Q: The target is a NIPSNAP domain-containing protein from Actinomycetota.

Target sequence: MATVQLRRYELVPDELDAFVAWFPRIVPVREKYGFRVLFAYLDREQNQFVWAVAHDGDFEAALEVYNASPERAAVFADQPKRVAEMHLSYVEPLVG

Starting minibinder: QNKKKLISKKDLLKLLDKALKKAEKVGYDKEELKEIKKKVKNGLDNYKPVEITEKKAERKLSNAIADQVEMGTSSRSDEKTMNFFQKQLSR

The two are predicted to dock like this:
């Protein structure tokens, strides 16, 4: 059974376009460290970004390695603050 | 500690305070640490107690700190801060 983390961001309004242009750089790094990106959707009207990542093994061990990785550090280098609030939760898949 | 026990929000905040005290001793700014505590505590508002080992609780807290630190600092400062707390909580 995969572990799924839902990630909901309130974006800084003036940073929305820059965030959208930047975000795809995260996807291959997540995948390298064993995560699958299940979806990633932008709500432009509400300045919200919602995405989910899954991992089939020990999610928190993989997250620890990903968070310490040089690839993640490189993607986040020199990036300004673009996320005003972050709401994270572990969710149950209804179709799996 | 390898036994599972019910880990509450209060238990996680005690672990957080212990890690923050270590950060202060090695020279992290007190106001920065107060902001980290505030963000992590707010991120735990909907936390429900769960039966896990203390080691898993420490890892869960380390990952929560990493998630919240990302929101409030520069990317270089975020990486250094995440690595520090990872070492303190993921042994």
């Amino acid at each position: 059974m995969a572990t799924v983390q839902l990630r909901r961001y309130e974006l800084v309004p003036d940073e929305l376009d820059a965030f959208v242009a930047w975000f795809p750089r995260i996807v291959p790094v997540r995948e390298k460290y064993g995560f699958r990106v299940l979806f990633a959707y932008l709500d432009r009207e509400q300045n919200q970004f919602v995405w989910a990542v899954a991992h089939d093994g020990d999610f928190e061990a993989a997250l620890e390695v990903y968070n310490a990785s040089p690839e993640r550090a490189a993607v986040f280098a020199d990036q300004p603050k673009r996320v005003a609030e972050m709401h994270l939760s572990y969710v149950e898949p209804l179709v799996g | 500690q390898n036994k599972k026990k019910l880990i509450s929000k209060k238990d996680l905040l005690k672990l957080l305070d212990k890690a923050l005290k270590k950060a202060e001793k090695v020279g992290y700014d007190k106001e920065e640490l107060k902001e980290i505590k505030k963000k992590v505590k707010n991120g735990l508002d909907n936390y429900k107690p769960v039966e896990i080992t203390e080691k898993k609780a420490e890892r869960k807290l380390s990952n929560a700190i990493a998630d919240q630190v990302e929101m409030g600092t520069s990317s270089r400062s975020d990486e250094k801060t995440m690595n520090f707390f990872q070492k303190q909580l993921s042994r």

A: Every structure and binding effect described here is computed, not measured.

Q: Does R59Y/Q86H leave the target bound more firmly than the starting design does? Binder Arg59 is in helix 3 and Gln86 in helix 4, and the start has no reliable placement on the target.

A: No, less firmly, by prediction. The mutant has no reliable placement either, so contacts cannot explain the difference. The start remains the template for the next mutations.

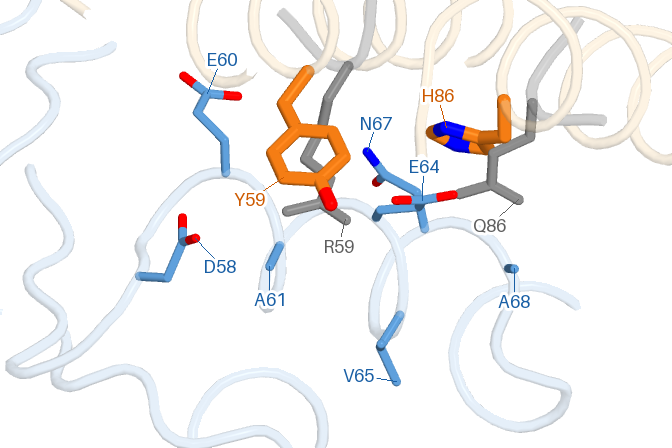
R59Y/Q86H near target Glu60, Ala61 and Glu64, with old side chains gray, new ones orange and target residues blue. In every panel, a dashed line is a polar contact in that particular model; some don't hold up in repeat predictions, and the text doesn't count them.

Q: What would you expect from K21E/R59Q? Binder Lys21, in helix 1, and Arg59 have no trustworthy contacts so far.

A: Expect stronger binding, probably. Gln59 lies against target Glu60, Ala61 and Glu64, hydrogen-bonding to Glu64 and the Ala61 backbone, while Glu21 has no consistent partner. The amide plausibly suits this polar helix face, though neither mutation is isolated. This becomes the template.

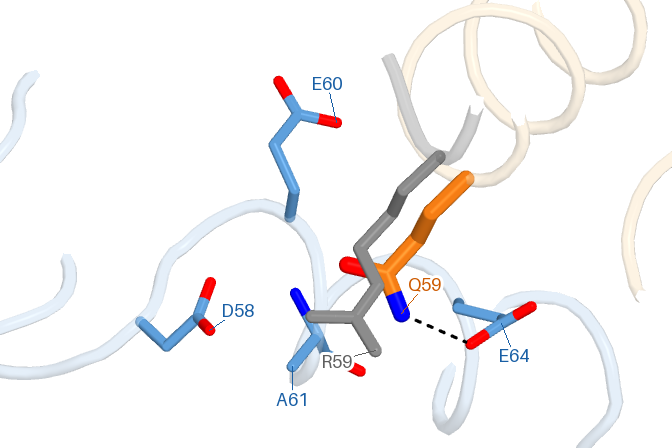
R59Q with target Glu60, Ala61 and Glu64.

Q: How does I52T/K56E affect the bound state? Binder Ile52, in a loop, has no lasting target contact, and Lys56, in helix 3, forms a salt bridge with target Asp58.

A: The modelled bound state is destabilised, and its pose becomes uncertain. Putting a negative charge beside an acidic patch may be responsible, but I52T could contribute.

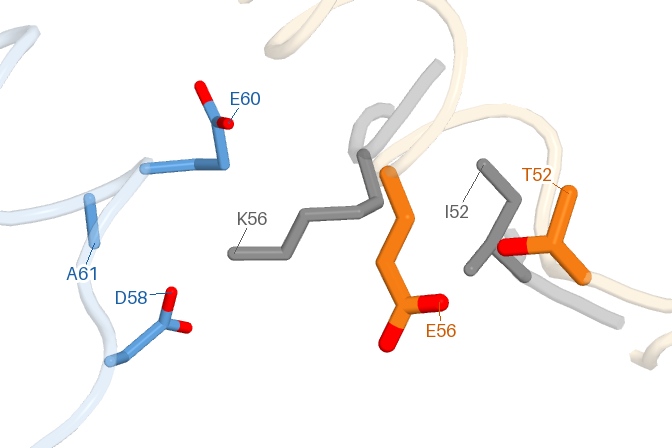
K56E/I52T with target Asp58, Glu60 and Ala61.

Q: Does K56H/E79M hold the target more firmly than the template? Binder Lys56 pairs with target Asp58, and Glu79, in helix 4, rests against target Ala73.

A: No, far less firmly in the prediction, with no dependable pose. Histidine is shorter than lysine and mostly neutral, so it probably cannot sustain the salt bridge. The share due to Met79 is unknown.

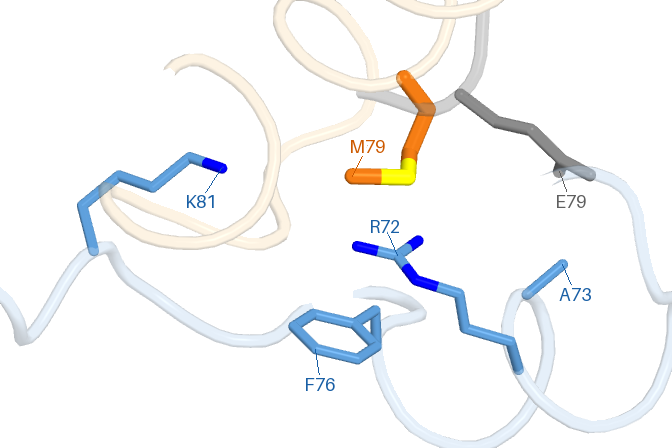
E79M, overlaid on the template's pose, with target Arg72, Ala73 and Phe76.

Q: What should I expect from N63D/T81V? Binder Asn63, in helix 3, hydrogen-bonds to the side chain and backbone of target Glu60 and touches target Leu63 and Glu64. Binder Thr81, in helix 4, has no regular partner.

A: Expect much stronger binding, probably. Asp63 touches target Leu63 and hydrogen-bonds to target Asn67, while Val81 stays out of steady contact. The pose shifts: binder Lys22 pairs with target Glu64, Val26 meets Ala68, and Tyr28 bonds to the Asn67 backbone. Binder Lys56 leaves Asp58, and Gln59 loses packing against Glu60 and Ala61. The new seating may explain the gain, which cannot be assigned to either mutation. Both enter the template.

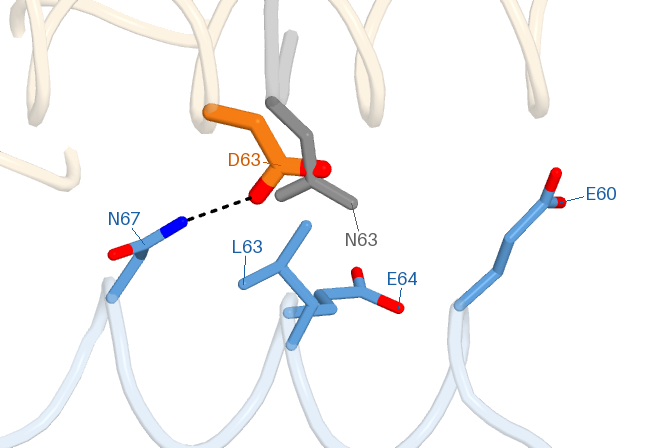
N63D with target Glu60, Leu63, Glu64 and Asn67.

Q: How would you characterise the impact of Q59R/M82L? Binder Gln59 now hydrogen-bonds to target Glu64 and the Glu60 backbone. Binder Met82, in helix 4, makes no persistent contact.

A: The computed bound state is essentially unaltered. Arg59 forms a salt bridge with Glu64, and Leu82 finds no partner. Binder Glu70 gains a bridge to target Arg72 but loses target Val83. These exchanges may roughly cancel, and the template stays.

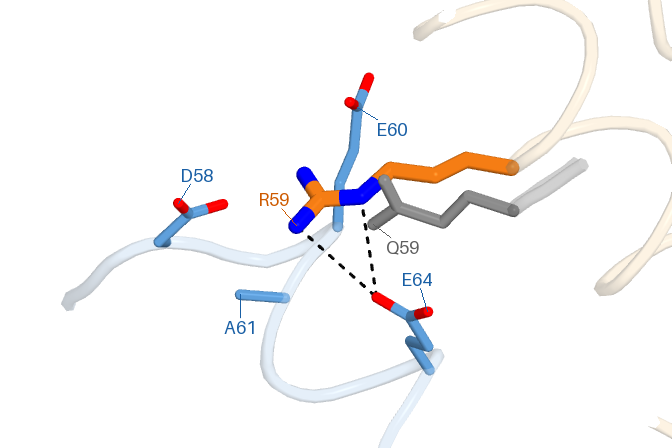
Q59R with target Glu60, Ala61 and Glu64.

Q: Is the target held more firmly with Q59N alone, which shortens the binder side chain bonded to target Glu60 and Glu64?

A: No, about as firmly, by prediction. Asn59 still touches Glu64 but makes neither hydrogen bond. Those bonds seem to be worth little, perhaps because water can satisfy the same groups.

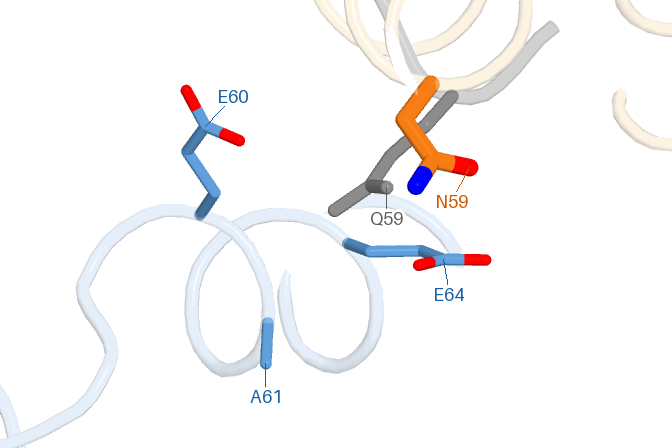
Q59N with target Glu60, Ala61 and Glu64.

Q: What would you expect from E70A? Binder Glu70, in helix 3, lies against target Phe76, Val83 and Met86.

A: Expect weaker binding, likely. Ala70 reaches only Phe76, and binder Lys80 loses contact with target Glu85. Glutamate's methylene groups can cover nonpolar surface despite its charged tip, and alanine is probably too short to do so.

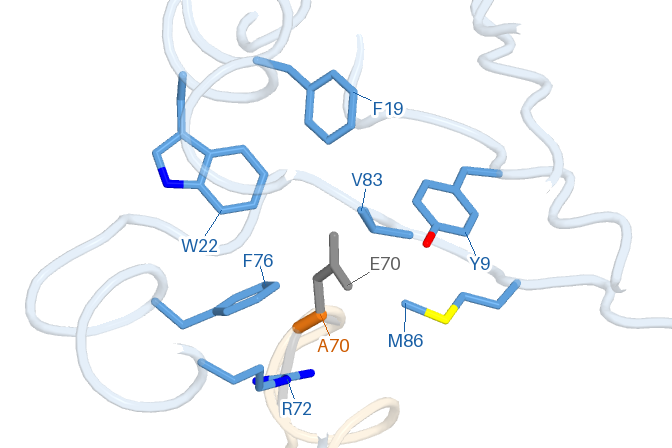
E70A with target Phe76, Val83 and Met86.

Q: What does E32V/F84T do to the bound state? Binder Glu32, in helix 2, pairs with target Lys81, and binder Phe84, in helix 4, leans on Leu88 in a target strand.

A: It is predicted to be destabilised. Neither new residue keeps a steady contact. Binder Glu70 picks up target Arg7 and Tyr9, but the bridges from binder Lys22, Lys56 and Asp67 to target Glu64, Glu60 and Arg7, respectively, disappear. Losing a charge pair and a nonpolar contact could each matter.

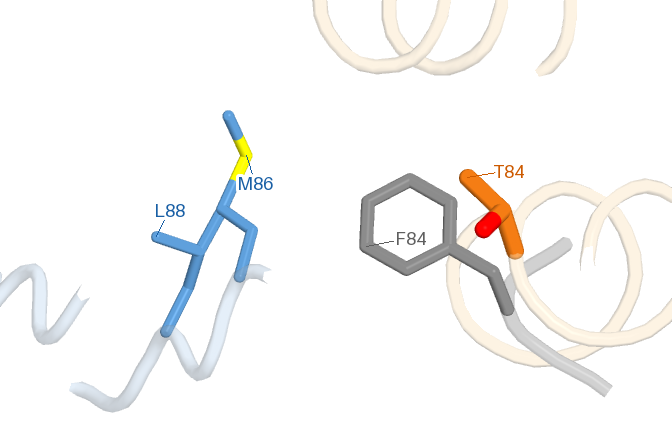
F84T with target Met86 and Leu88.

Q: Does K56R/F84L give a firmer hold than the template? Binder Lys56 currently pairs with target Glu60, and Phe84 touches target Leu88.

A: No, the predicted hold is far weaker. Arg56 keeps the salt bridge, but Leu84 falls away from Leu88. Binder Glu70 again turns to target Arg7 and Tyr9, losing Val83, and binder Lys22 loses Glu64. The similar rearrangement in both Phe84 mutants suggests the ring's reach matters, although neither isolates it.

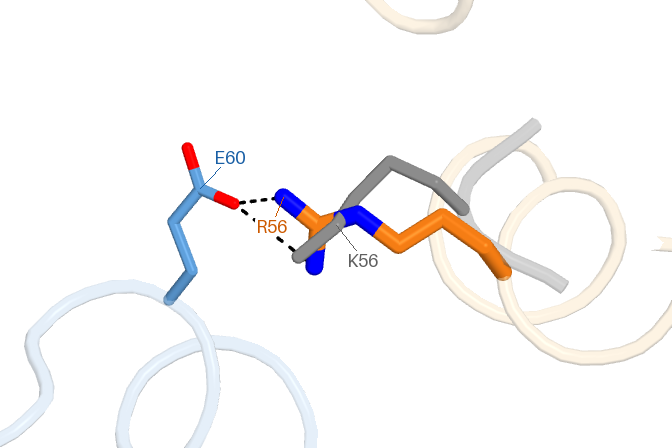
K56R with target Glu60.

Q: What would you expect if D63I were applied? Binder Asp63 touches target Leu63 and hydrogen-bonds to target Asn67.

A: Expect much stronger binding, probably. Ile63 nestles against target Glu60, Leu63 and Glu64, and binder Gln59 regains packing with Glu60. The Asn67 bond goes, as does one from the binder's Ala66 backbone to target Arg72. Isoleucine likely wins by covering the leucine and the glutamates' carbon stems while removing a negative charge from acidic surroundings. It joins the template.

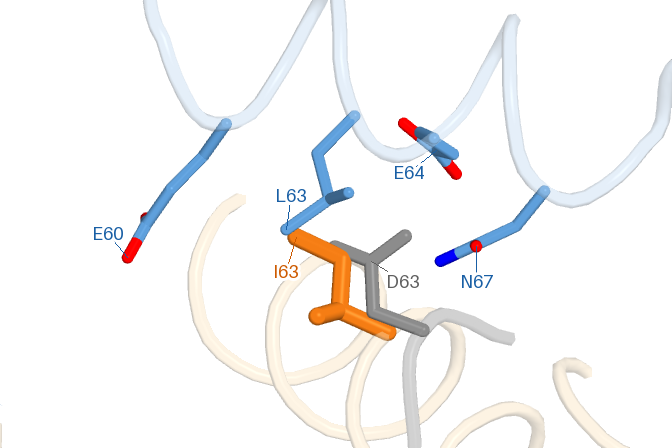
D63I with target Glu60, Leu63, Glu64 and Asn67.

Q: How would you characterise A66V/R91L? Binder Ala66, in helix 3, touches target Asn67. The binder's terminal Arg91 lies against target Tyr90 and hydrogen-bonds to the Leu88 backbone.

A: The modelled bound state is about as stable as before. Val66 still meets Asn67 and Leu91 still meets Tyr90, without the backbone bond. Both sites appear tolerant, unless opposing effects cancel. The template is unchanged.

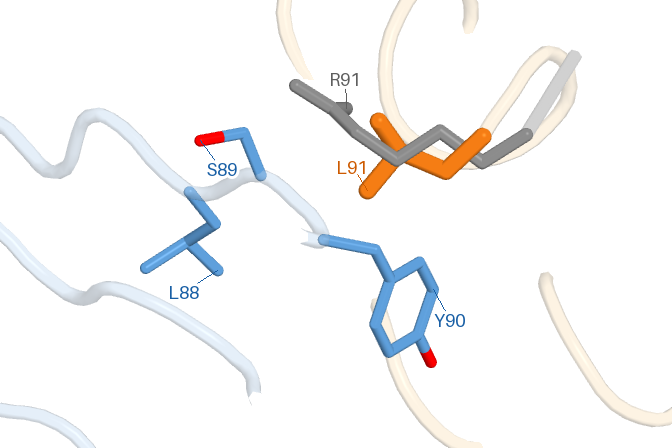
R91L with target Leu88, Ser89 and Tyr90.

Q: Is the target bound more firmly with I63T/A66Q? Binder Ile63 covers target Glu60, Leu63 and Glu64, and Ala66 sits by target Asn67.

A: No, much less firmly, as computed. Thr63 keeps Leu63 and Glu64 but not Glu60, while Gln66 still touches Asn67. Hydrogen bonds from binder Gln59 to target Glu64 and from Arg91 to Leu88 vanish. Threonine's smaller, more polar side chain is a plausible cause, though Gln66 may share the blame.

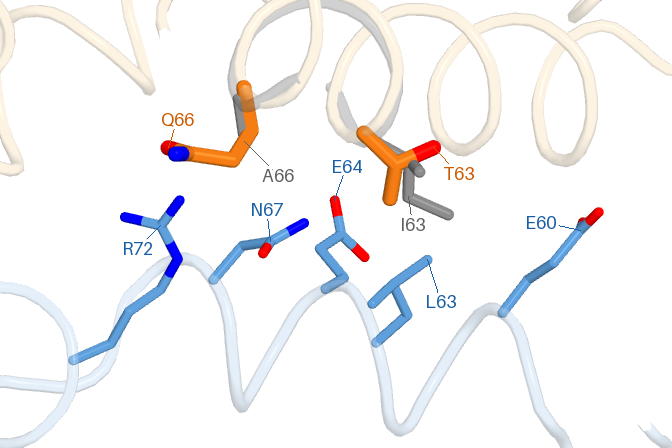
I63T/A66Q with target Glu60, Leu63, Glu64 and Asn67.

Q: What would you expect from D67L? Binder Asp67, in helix 3, forms a salt bridge with target Arg7 and touches Met86, both on strands.

A: Expect much weaker binding, likely. Leu67 keeps Met86 but cannot pair with Arg7. Binder Lys56 and Ile63 lose target Glu60, and Gln59 loses its bond to Glu64. New contacts from binder Val26 to target Ser69 and Pro70, and from Tyr28 to Ala73, do not compensate. The charge pair probably helps hold helix 3 in register.

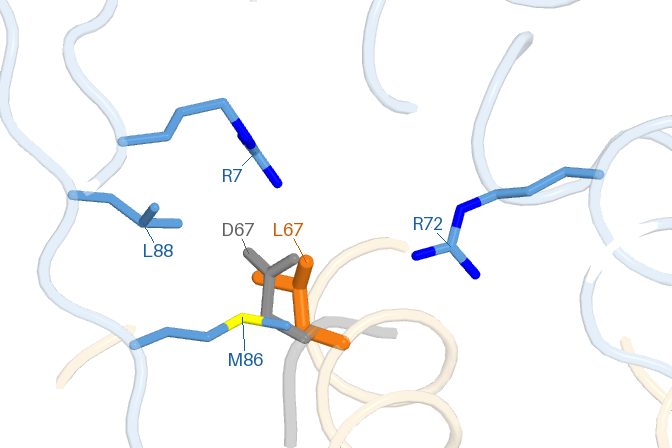
D67L with target Arg7, Met86 and Leu88.

Q: How does M71I affect the bound state? Binder Met71, in helix 3, lies along target Val83, Ala84, Glu85 and Met86.

A: It is greatly destabilised in the prediction, and no convincing pose remains. Both residues are hydrophobic, so shape is the likely issue. Isoleucine branches near the backbone and may lack the reach to follow this stretch.

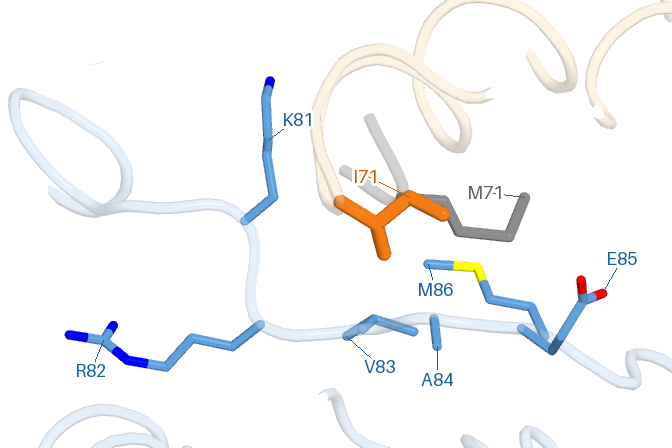
M71I, overlaid on the template's pose, with target Val83, Ala84, Glu85 and Met86.

Q: Does Q59K/K60R hold the target more firmly? Binder Gln59 touches target Glu60 and bonds to Glu64, while binder Lys60 forms a salt bridge with Glu60.

A: No, just about as firmly, by prediction. Both new residues touch Glu60, and Arg60 preserves the bridge. Position 59 loses its bond to Glu64, binder Lys56 its bridge to Glu60, and Arg91 its bond to target Leu88. The extra positive charge may simply compete for the same glutamate. The template stays.

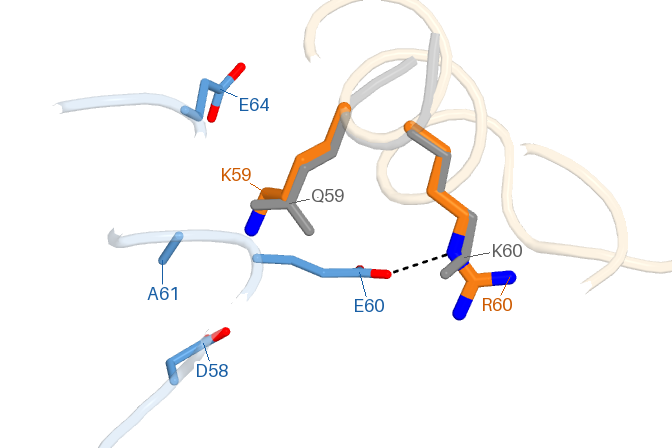
Q59K/K60R with target Asp58, Glu60 and Glu64.

Q: What would you expect from I63N/M71Y? Binder Ile63 sits against target Glu60, Leu63 and Glu64, and Met71 against target Val83 through Met86.

A: Expect weaker binding, likely. Asn63 hydrogen-bonds to target Glu60, Glu64 and Asn67 and still touches Leu63. Tyr71 keeps methionine's contacts and adds a bond to the Met86 backbone. Binder Tyr28 gains packing with target Asn67 and Arg72, Lys56 switches from Glu60 to Asp58, and Glu70 loses Val83. The added hydrogen bonds may not repay the loss of isoleucine's nonpolar surface, but tyrosine's own effect is unresolved.

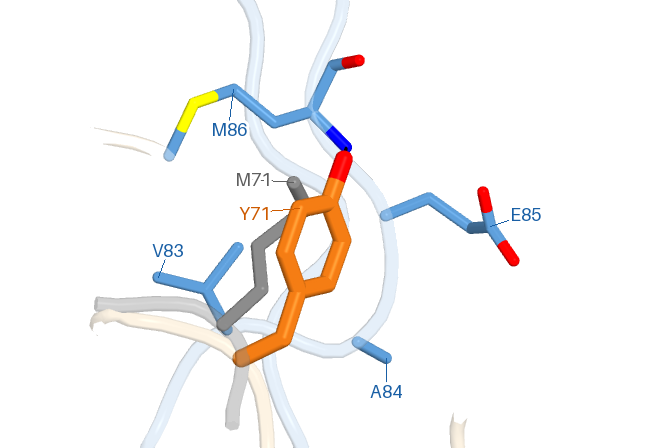
M71Y with target Val83, Ala84, Glu85 and Met86.

Q: Which design comes out best overall?

A: The template carrying K21E/R59Q/N63I/T81V relative to the start. It is predicted to bind far better, with a confidently modelled interface.

Final sequence: QNKKKLISKKDLLKLLDKALEKAEKVGYDKEELKEIKKKVKNGLDNYKPVEITEKKAEQKLSIAIADQVEMGTSSRSDEKVMNFFQKQLSR

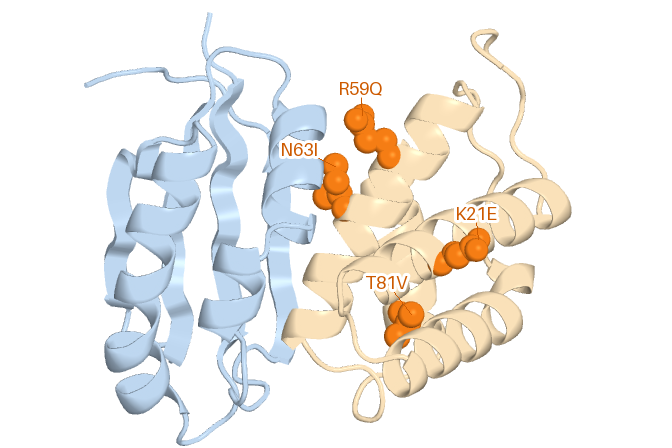
The whole final complex, with the target pale blue, the binder pale orange and side chains that differ from the start as orange spheres.

Q: What does this target want from a binder?

A: The predictions favor an interface centred on binder helix 3. Position 63 does best with nonpolar isoleucine against target Glu60, Leu63 and Glu64. Position 67 favors an acid facing target Arg7. Position 70 favors a long side chain, here glutamate, spanning target Phe76, Val83 and Met86 and pairing with Arg72. Position 71 favors methionine's reach along target Val83 through Met86.

With less certainty, they favor positive charges at binder 56 and 60 near target Glu60, glutamate at 32 for target Lys81, and phenylalanine at 84 for target Leu88. Binder positions 59, 66 and 91 appear more forgiving.

They argue against leucine at binder 67, alanine at 70, isoleucine at 71, and trading the nonpolar contact at 63 for hydrogen bonds.